The starting design is a 124-residue nanobody set against a largely hydrophobic surface of its target, a cyclophilin TM1367-like domain-containing protein from a Candidatus Helarchaeota archaeon.

Target: MVRTKAPRTVERILAKLPVTGRVSKQQHQLNLTIGIKMGKEKATAQAKAGDIAYWPMGDAISIFLDDMEPYGGINVIGNITSNLDRLMNLRLGTSLKINKK

Starting binder: EVQLVESGGGLVQPGGSLRLSCAASGRDFLVLAMGWYRQAPGKGRELVAGIIVIGGLTGYADSVKGRFTISRDNAKNTLYLQMNSLRPEDTAVYYCAFLALTGRGGEASLYEYWGQGTLVTVSS

Folding the sequences together gives this model.
Amino acid sequence: MVRTKAPRTVERILAKLPVTGRVSKQQHQLNLTIGIKMGKEKATAQAKAGDIAYWPMGDAISIFLDDMEPYGGINVIGNITSNLDRLMNLRLGTSLKINKK
Amino acid sequence: EVQLVESGGGLVQPGGSLRLSCAASGRDFLVLAMGWYRQAPGKGRELVAGIIVIGGLTGYADSVKGRFTISRDNAKNTLYLQMNSLRPEDTAVYYCAFLALTGRGGEASLYEYWGQGTLVTVSS
Repeated sequence: MVRTKAPRTVERILAKLPVTGRVSKQQHQLNLTIGIKMGKEKATAQAKAGDIAYWPMGDAISIFLDDMEPYGGINVIGNITSNLDRLMNLRLGTSLKINKK
Repeated sequence: EVQLVESGGGLVQPGGSLRLSCAASGRDFLVLAMGWYRQAPGKGRELVAGIIVIGGLTGYADSVKGRFTISRDNAKNTLYLQMNSLRPEDTAVYYCAFLALTGRGGEASLYEYWGQGTLVTVSS
């Protein structure tokens, strides 16, 4: 069980299902636009590798492949490595092709 | 709530192939990551292959790279593991796991869900 620091954000995401947004990548940040238009909730400027968060600037669920400072801050929902301990250690593919908007 | 059910295990000779499936049932959940784990007798559970759903990124343990392929059916929340060139050391109980957002227990959060496992035996 993973406790989130952003429970209201998670509730808004679940209320929006099914999500049909667009996927994009910016450096080491994978995004899925979701359209909830929510602000910050216990936001942080620092993402860690494996973090899953809502990114208000992009109105998106974001997954971070590396430590970085996402523009405008993020509401962290959880982290892949804390739940699937070795997933990031597997080097998720050697090439990723994600279409830019 | 989400339930995961694995299938496709069995007895196979070295060099053979098997395809494992993991079907998710339930509603009001969003899957963010999926994985196959295995546990051989007397050993800890180890990650075999995983997918990050956003972006479709996949990863494999070194011991299975080139022989196993993880994939998913986007429409059905079904996860697959194609296992080729099987070896006796691949013998294990294989589990699927999903990392998903859900309102489980009245608290909306990120939860991990596990199947009951399916046995793969690779032996002459």

Among the binder's three loops, CDR1 touches target Leu17 and Ile52, CDR2 covers strands around target Leu30 and Ile63, and CDR3 reaches helices around target Val10 and Asn83. Framework residues also meet the target between Leu84 and Leu90. Numbering is sequential along each chain.

All structures and binding effects here are model predictions, and experiments might show otherwise. Each candidate is built on and compared with the reference, the best design so far.

Binder Ser109, in CDR3, grazes target Val2, Arg3, Thr4 and Val10. Is binding worse or better with Ser109Arg?

Prediction: Much worse. The binder cannot be placed reliably, so no contacts explain the loss.

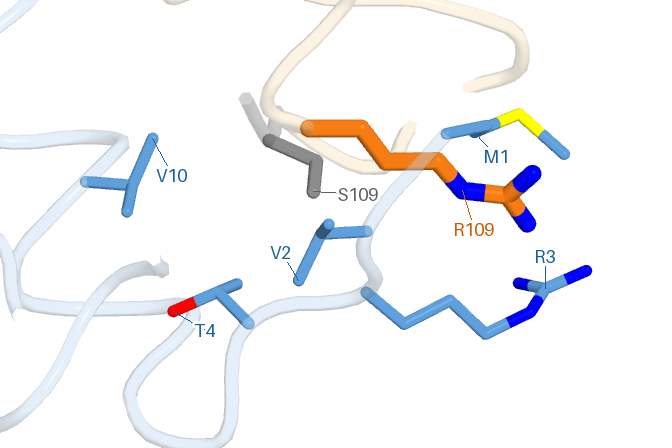
Ser109Arg near target Arg3 and Val10, with the old side chain gray, the new one orange and target residues blue. Here and below, any dashes link polar atoms that lie close in one sampled model; the description keeps to bonds found in a majority of the models.

Binder Ile54, in CDR2, rests against target Leu30, Asn31, Leu32, Ile61 and Ile63. If the binder carried Ile54Leu, would binding get stronger?

Prediction: No, it would weaken sharply, with no dependable pose. The two side chains are equal in size, so these strands may prefer isoleucine's branching.

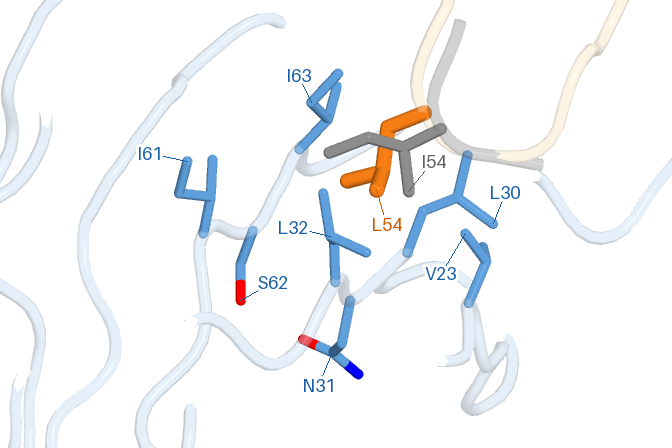
Ile54Leu near target Leu30, Leu32 and Ile63.

Binder Ala33, in CDR1, just reaches target Leu84 and Leu87. Ala33Leu: keep or toss?

Prediction: Toss; binding worsens greatly and no convincing complex emerges. Leucine may be too bulky among its present neighbors.

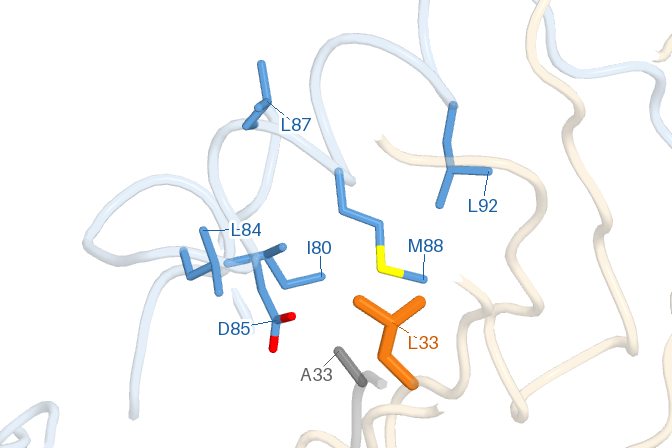
Ala33Leu near target Ile80, Leu84 and Leu87.

In CDR3, Gly103 skims target Leu14, while Ser109 lies lightly against the target's N-terminal stretch. Does Gly103Arg/Ser109Arg bind more tightly than the reference?

Prediction: Yes, and it becomes the reference. Arg103 forms a salt bridge with target Glu11, Arg109 only brushes target Val10, and binder Leu110 gains target Ile52. Since Ser109Arg alone does badly, Arg103 appears to make the difference, probably by pairing with the helix's negative charge.

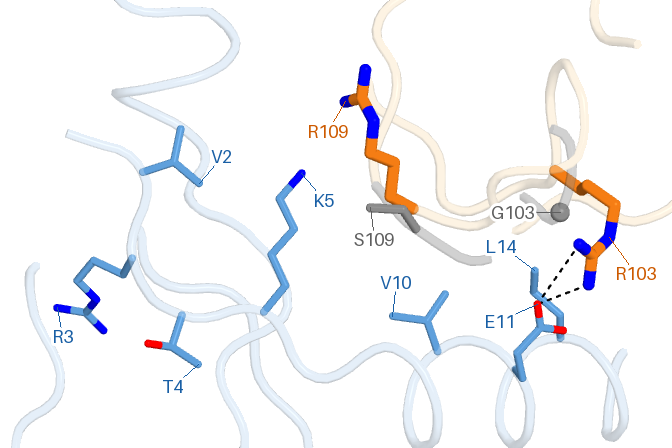
Gly103Arg/Ser109Arg near target Val10, Glu11 and Leu14.

Binder Leu57, in CDR2, contacts target Leu30, Leu65 and Lys100. Is Leu57Phe tolerated without loss of affinity?

Prediction: No, affinity drops. Phenylalanine retains only target Leu30, suggesting that a flat ring fits this spot less well.

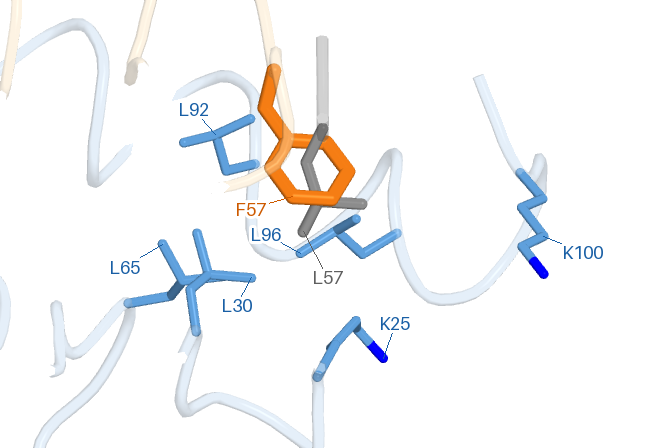
Leu57Phe near target Leu30, Leu65 and Lys100.

Binder Leu32, in CDR1, leans on target Ile52. Should I prioritize Leu32Phe when choosing which binders to make?

Prediction: Yes; binding rises, and this is the new reference. Phe32 spans target Ile52, Ile61 and Ile63, while binder Leu101 trades target Ile77 for Leu14. The larger ring likely buries more of the hydrophobic strand surface.

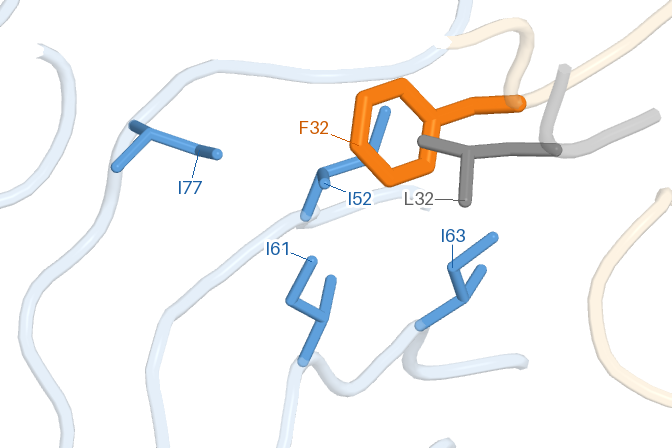
Leu32Phe near target Ile52, Ile61 and Ile63.

Binder Ala33 now has no steady partner, binder Ile52 in CDR2 touches target Ile63, and Leu99 in CDR3 touches target Ile80. Is binding worse or better with Ala33Leu/Ile52Leu/Leu99Asp?

Prediction: Better, and all three mutations join the reference. Leu33 lies against target Ile80 and Asn83, and Leu52 holds target Ile63. Asp99 keeps target Ile80 and hydrogen-bonds to target Asn83, which also gains a bond from binder Glu112. Supplying polar partners for that amide may outweigh some packing lost elsewhere. No single mutation can be credited, but Leu33, harmful alone earlier, is accepted in this setting.

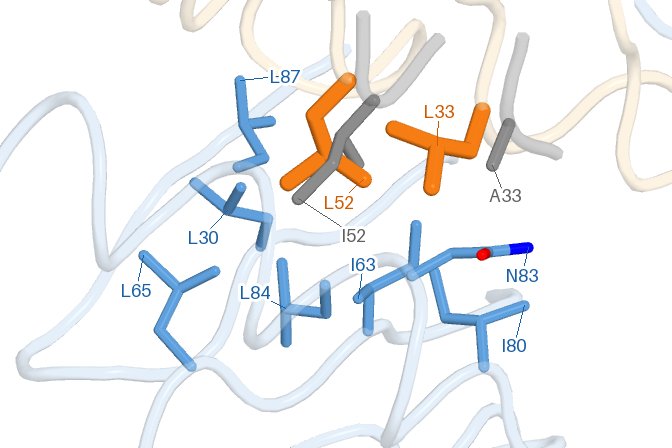
Ala33Leu/Ile52Leu near target Ile63, Ile80 and Asn83.

Binder Asp99 engages target Ile80 and Asn83, while Ala108, also in CDR3, grazes target Thr4, Val10, Glu11 and Leu14. Would Asp99Tyr/Ala108Asn make binding stronger?

Prediction: No, it would weaken greatly. Asn108 hydrogen-bonds to target Glu11 and touches target Leu14, but Tyr99 merely rests on target Asn83. Losing the hydrogen bond and nearby packing there may be the cost, though the two mutations are not separated.

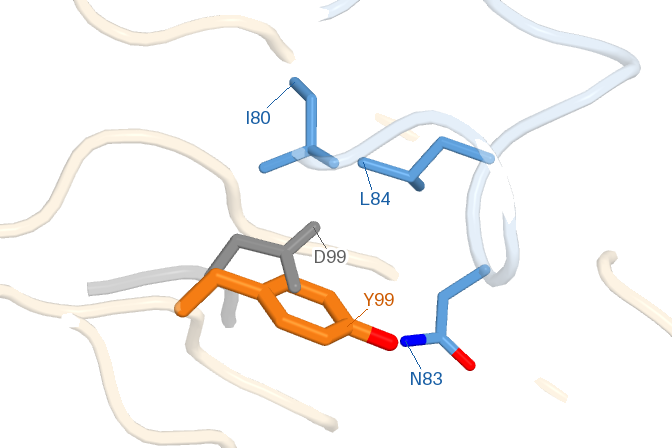
Asp99Tyr near target Ile80, Asn83 and Leu84.

Binder Gly50, in CDR2, brushes target Leu87. In CDR3, Leu101 covers target Val10, Ile13 and Leu14, and Arg109 now meets target Met1. Gly50Asp/Leu101Ile/Arg109Phe: keep or toss?

Prediction: Toss; binding falls steeply. The binder shifts, Asp50 finds no steady partner, Ile101 leaves the helix for target Ile77, and Phe109 touches target Met1 and Arg3. Lost helix packing and an unpaired charge are both plausible causes.

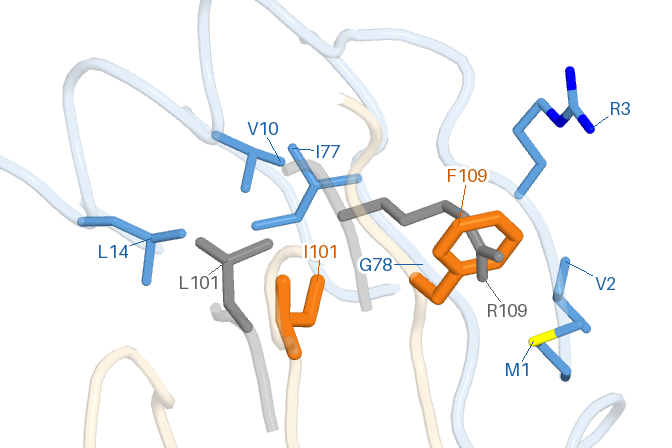
Leu101Ile/Arg109Phe near target Met1, Arg3, Val10 and Ile77.

Binder Leu101 sits on target Val10, Ile13 and Leu14, and Glu107, further along CDR3, just reaches target Arg3. Does Leu101Trp/Glu107Val bind more tightly than the reference?

Prediction: No; binding is far weaker. Trp101 contacts target Thr4, Val10 and Ile77, and Val107 has no lasting contact. Tryptophan may be too large for leucine's place on the helix, and removing a negative charge near target Arg3 could also hurt.

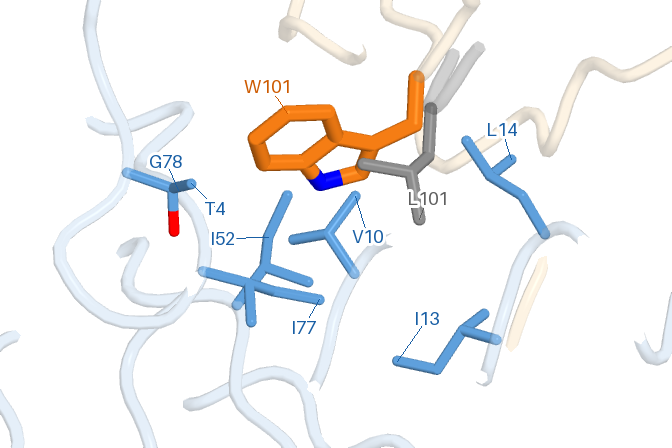
Leu101Trp near target Val10, Ile13, Leu14 and Ile77.

Binder Phe32 covers three target isoleucines, Asp99 engages target Ile80 and Asn83, and Ala108 skims the helix around target Glu11. Is Phe32Met/Asp99Glu/Ala108Pro tolerated without loss of affinity?

Prediction: No, affinity declines. Pro108 adds packing with target Pro7, Val10 and Glu11, but Met32 misses target Ile61, and Glu99 keeps the hydrogen bond while losing target Ile80. Binder Leu101 also lets go of target Val10 and Leu14. These scattered hydrophobic losses probably outweigh the gains.

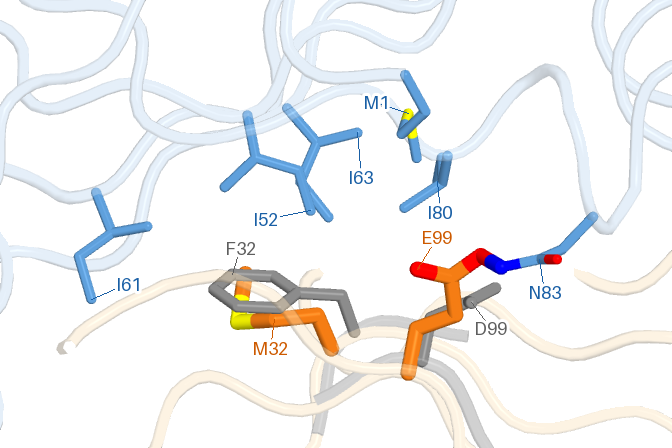
Phe32Met/Asp99Glu near target Ile61, Ile80 and Asn83.

In CDR3, Thr102 grazes target Leu14, Arg103 pairs with target Glu11, and Arg109 rests on target Met1. Should I prioritize Thr102Ser/Arg103Lys/Arg109Phe?

Prediction: No; binding drops a long way. Ser102 still grazes target Leu14, Lys103 keeps the salt bridge and adds that leucine, and Phe109 moves to target Val2 and Arg3. The contacts do not explain so large a loss.

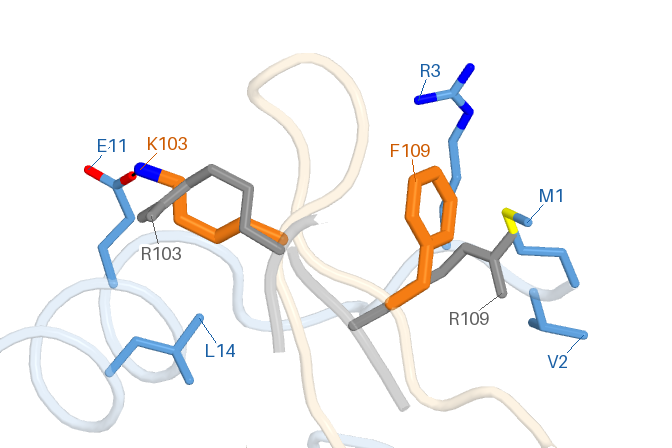
Arg103Lys/Arg109Phe near target Val2, Arg3, Glu11 and Leu14.

Binder Phe32 lies across target Ile52, Ile61 and Ile63. Is binding worse or better with Phe32Leu?

Prediction: Much worse. Leucine reaches only target Ile52. This single reversal mirrors the earlier gain and supports the idea that the ring matters because it spans all three isoleucines.

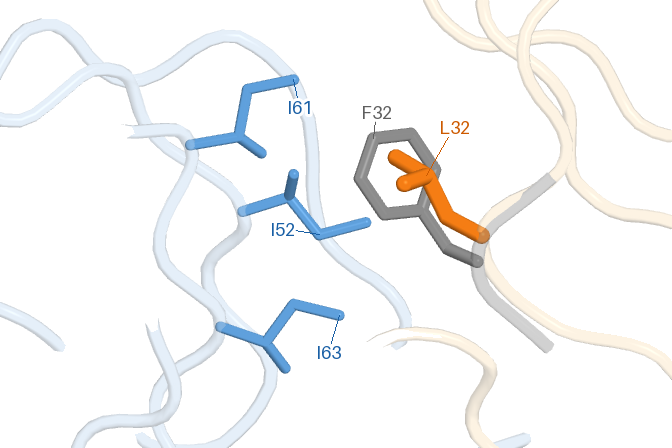
Phe32Leu near target Ile52, Ile61 and Ile63.

Binder Leu30, in CDR1, touches target Leu17. In CDR2, Ile54 contacts target Leu30, Asn31, Leu32 and Ile63, while Gly55 brushes target Val23 and Leu30. Would Leu30Thr/Ile54Ser/Gly55Tyr strengthen binding?

Prediction: No, it would weaken severely, leaving no trustworthy pose. Replacing two hydrophobic contacts with small polar side chains is a likely cause, though tyrosine's bulk may contribute.

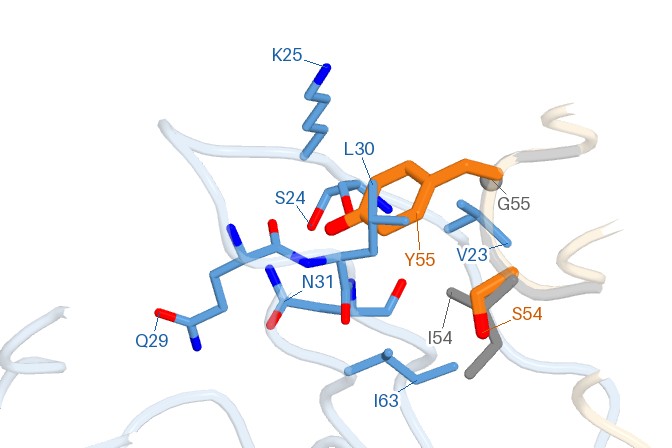
Ile54Ser/Gly55Tyr, overlaid on the reference pose, near target Val23, Leu30 and Ile63.

Binder Leu33 rests on target Ile80 and Asn83, and Gly55 lightly meets target Val23 and Leu30. Leu33Thr/Gly55Tyr: keep or toss?

Prediction: Toss; binding worsens. Thr33 touches target Ile80 and Leu84. Tyr55 covers target Leu30, Asn31, Leu32 and Ile63 and hydrogen-bonds to the backbone of target Ile61. However, the pose shifts and binder Ile54 loses target Leu30, so tyrosine may be competing for a surface that is already occupied.

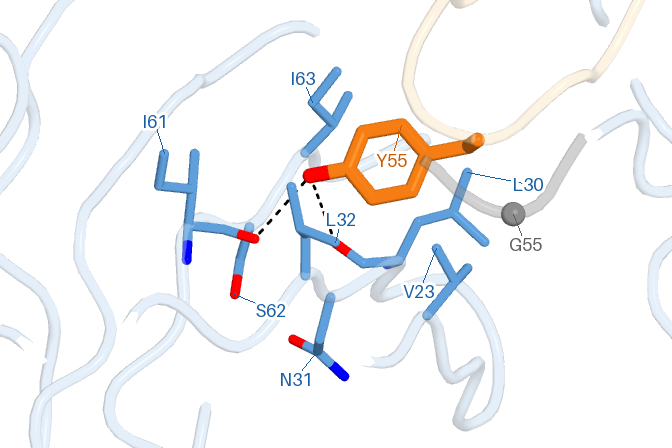
Gly55Tyr near target Leu30, Leu32, Ile61 and Ile63.

Binder Phe32 spans the target's isoleucine cluster, and Ala108 skims target Thr4, Val10, Glu11 and Leu14. Does Phe32Leu/Ala108Gly bind more tightly than the reference?

Prediction: No; binding is much weaker. Binder Leu32 again reaches only target Ile52, Gly108 keeps the same faint contacts, and packing thins around target Ile80 and Asn83. Losing the ring is probably enough to explain this, since Phe32Leu alone also costs heavily.

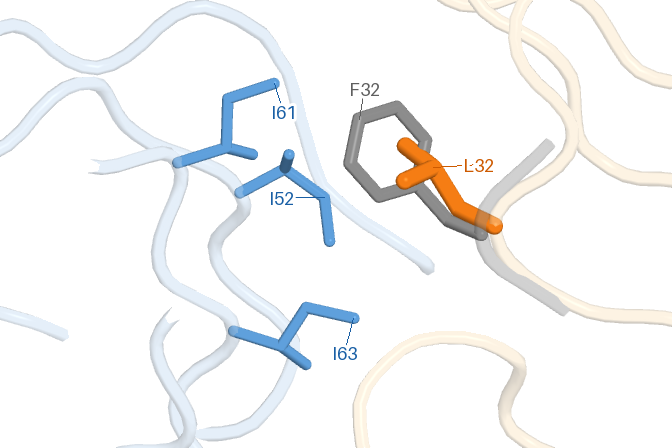
Phe32Leu beside target Ile52, Ile61 and Ile63.

The best design overall is the starting binder with Leu32Phe/Ala33Leu/Ile52Leu/Leu99Asp/Gly103Arg/Ser109Arg. It is predicted to bind far better than the start, with a confidently modelled interface.

Final binder: EVQLVESGGGLVQPGGSLRLSCAASGRDFLVFLMGWYRQAPGKGRELVAGILVIGGLTGYADSVKGRFTISRDNAKNTLYLQMNSLRPEDTAVYYCAFDALTRRGGEARLYEYWGQGTLVTVSS

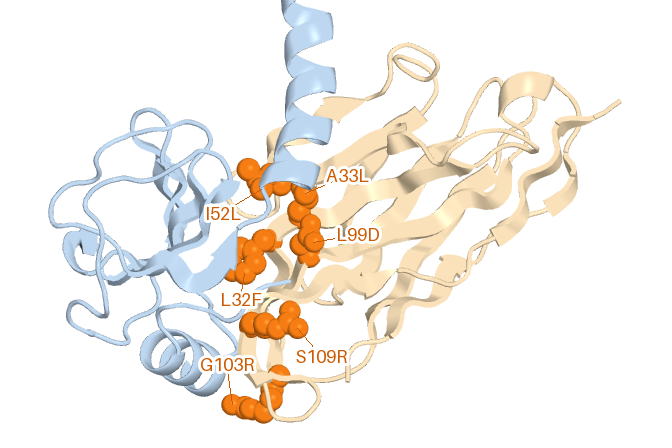
The final complex, with the target pale blue, the binder pale orange and side chains that differ from the start as orange spheres.

The predictions favor closely fitted hydrophobic side chains backed by a few polar pairings. On the target's strands, they favor phenylalanine at binder position 32, the best-supported choice, together with binder Ile54 and Leu57. On the helix bearing target Val10 to Leu14, they favor binder Leu101 for packing and Arg103 opposite target Glu11. Around target Ile80 and Asn83, they favor binder Leu33 beside a short hydrogen-bond acceptor, Asp99, a pair that arrives together with binder Leu52.

They argue against shrinking binder Phe32, reshaping Ile54 or putting a ring at 57. Candidates with tyrosine at binder position 55 or 99, phenylalanine at 109, or a replacement for Leu101 also fare poorly, though always alongside other mutations. On this target, it seems best to avoid gaining new contacts at the expense of established packing.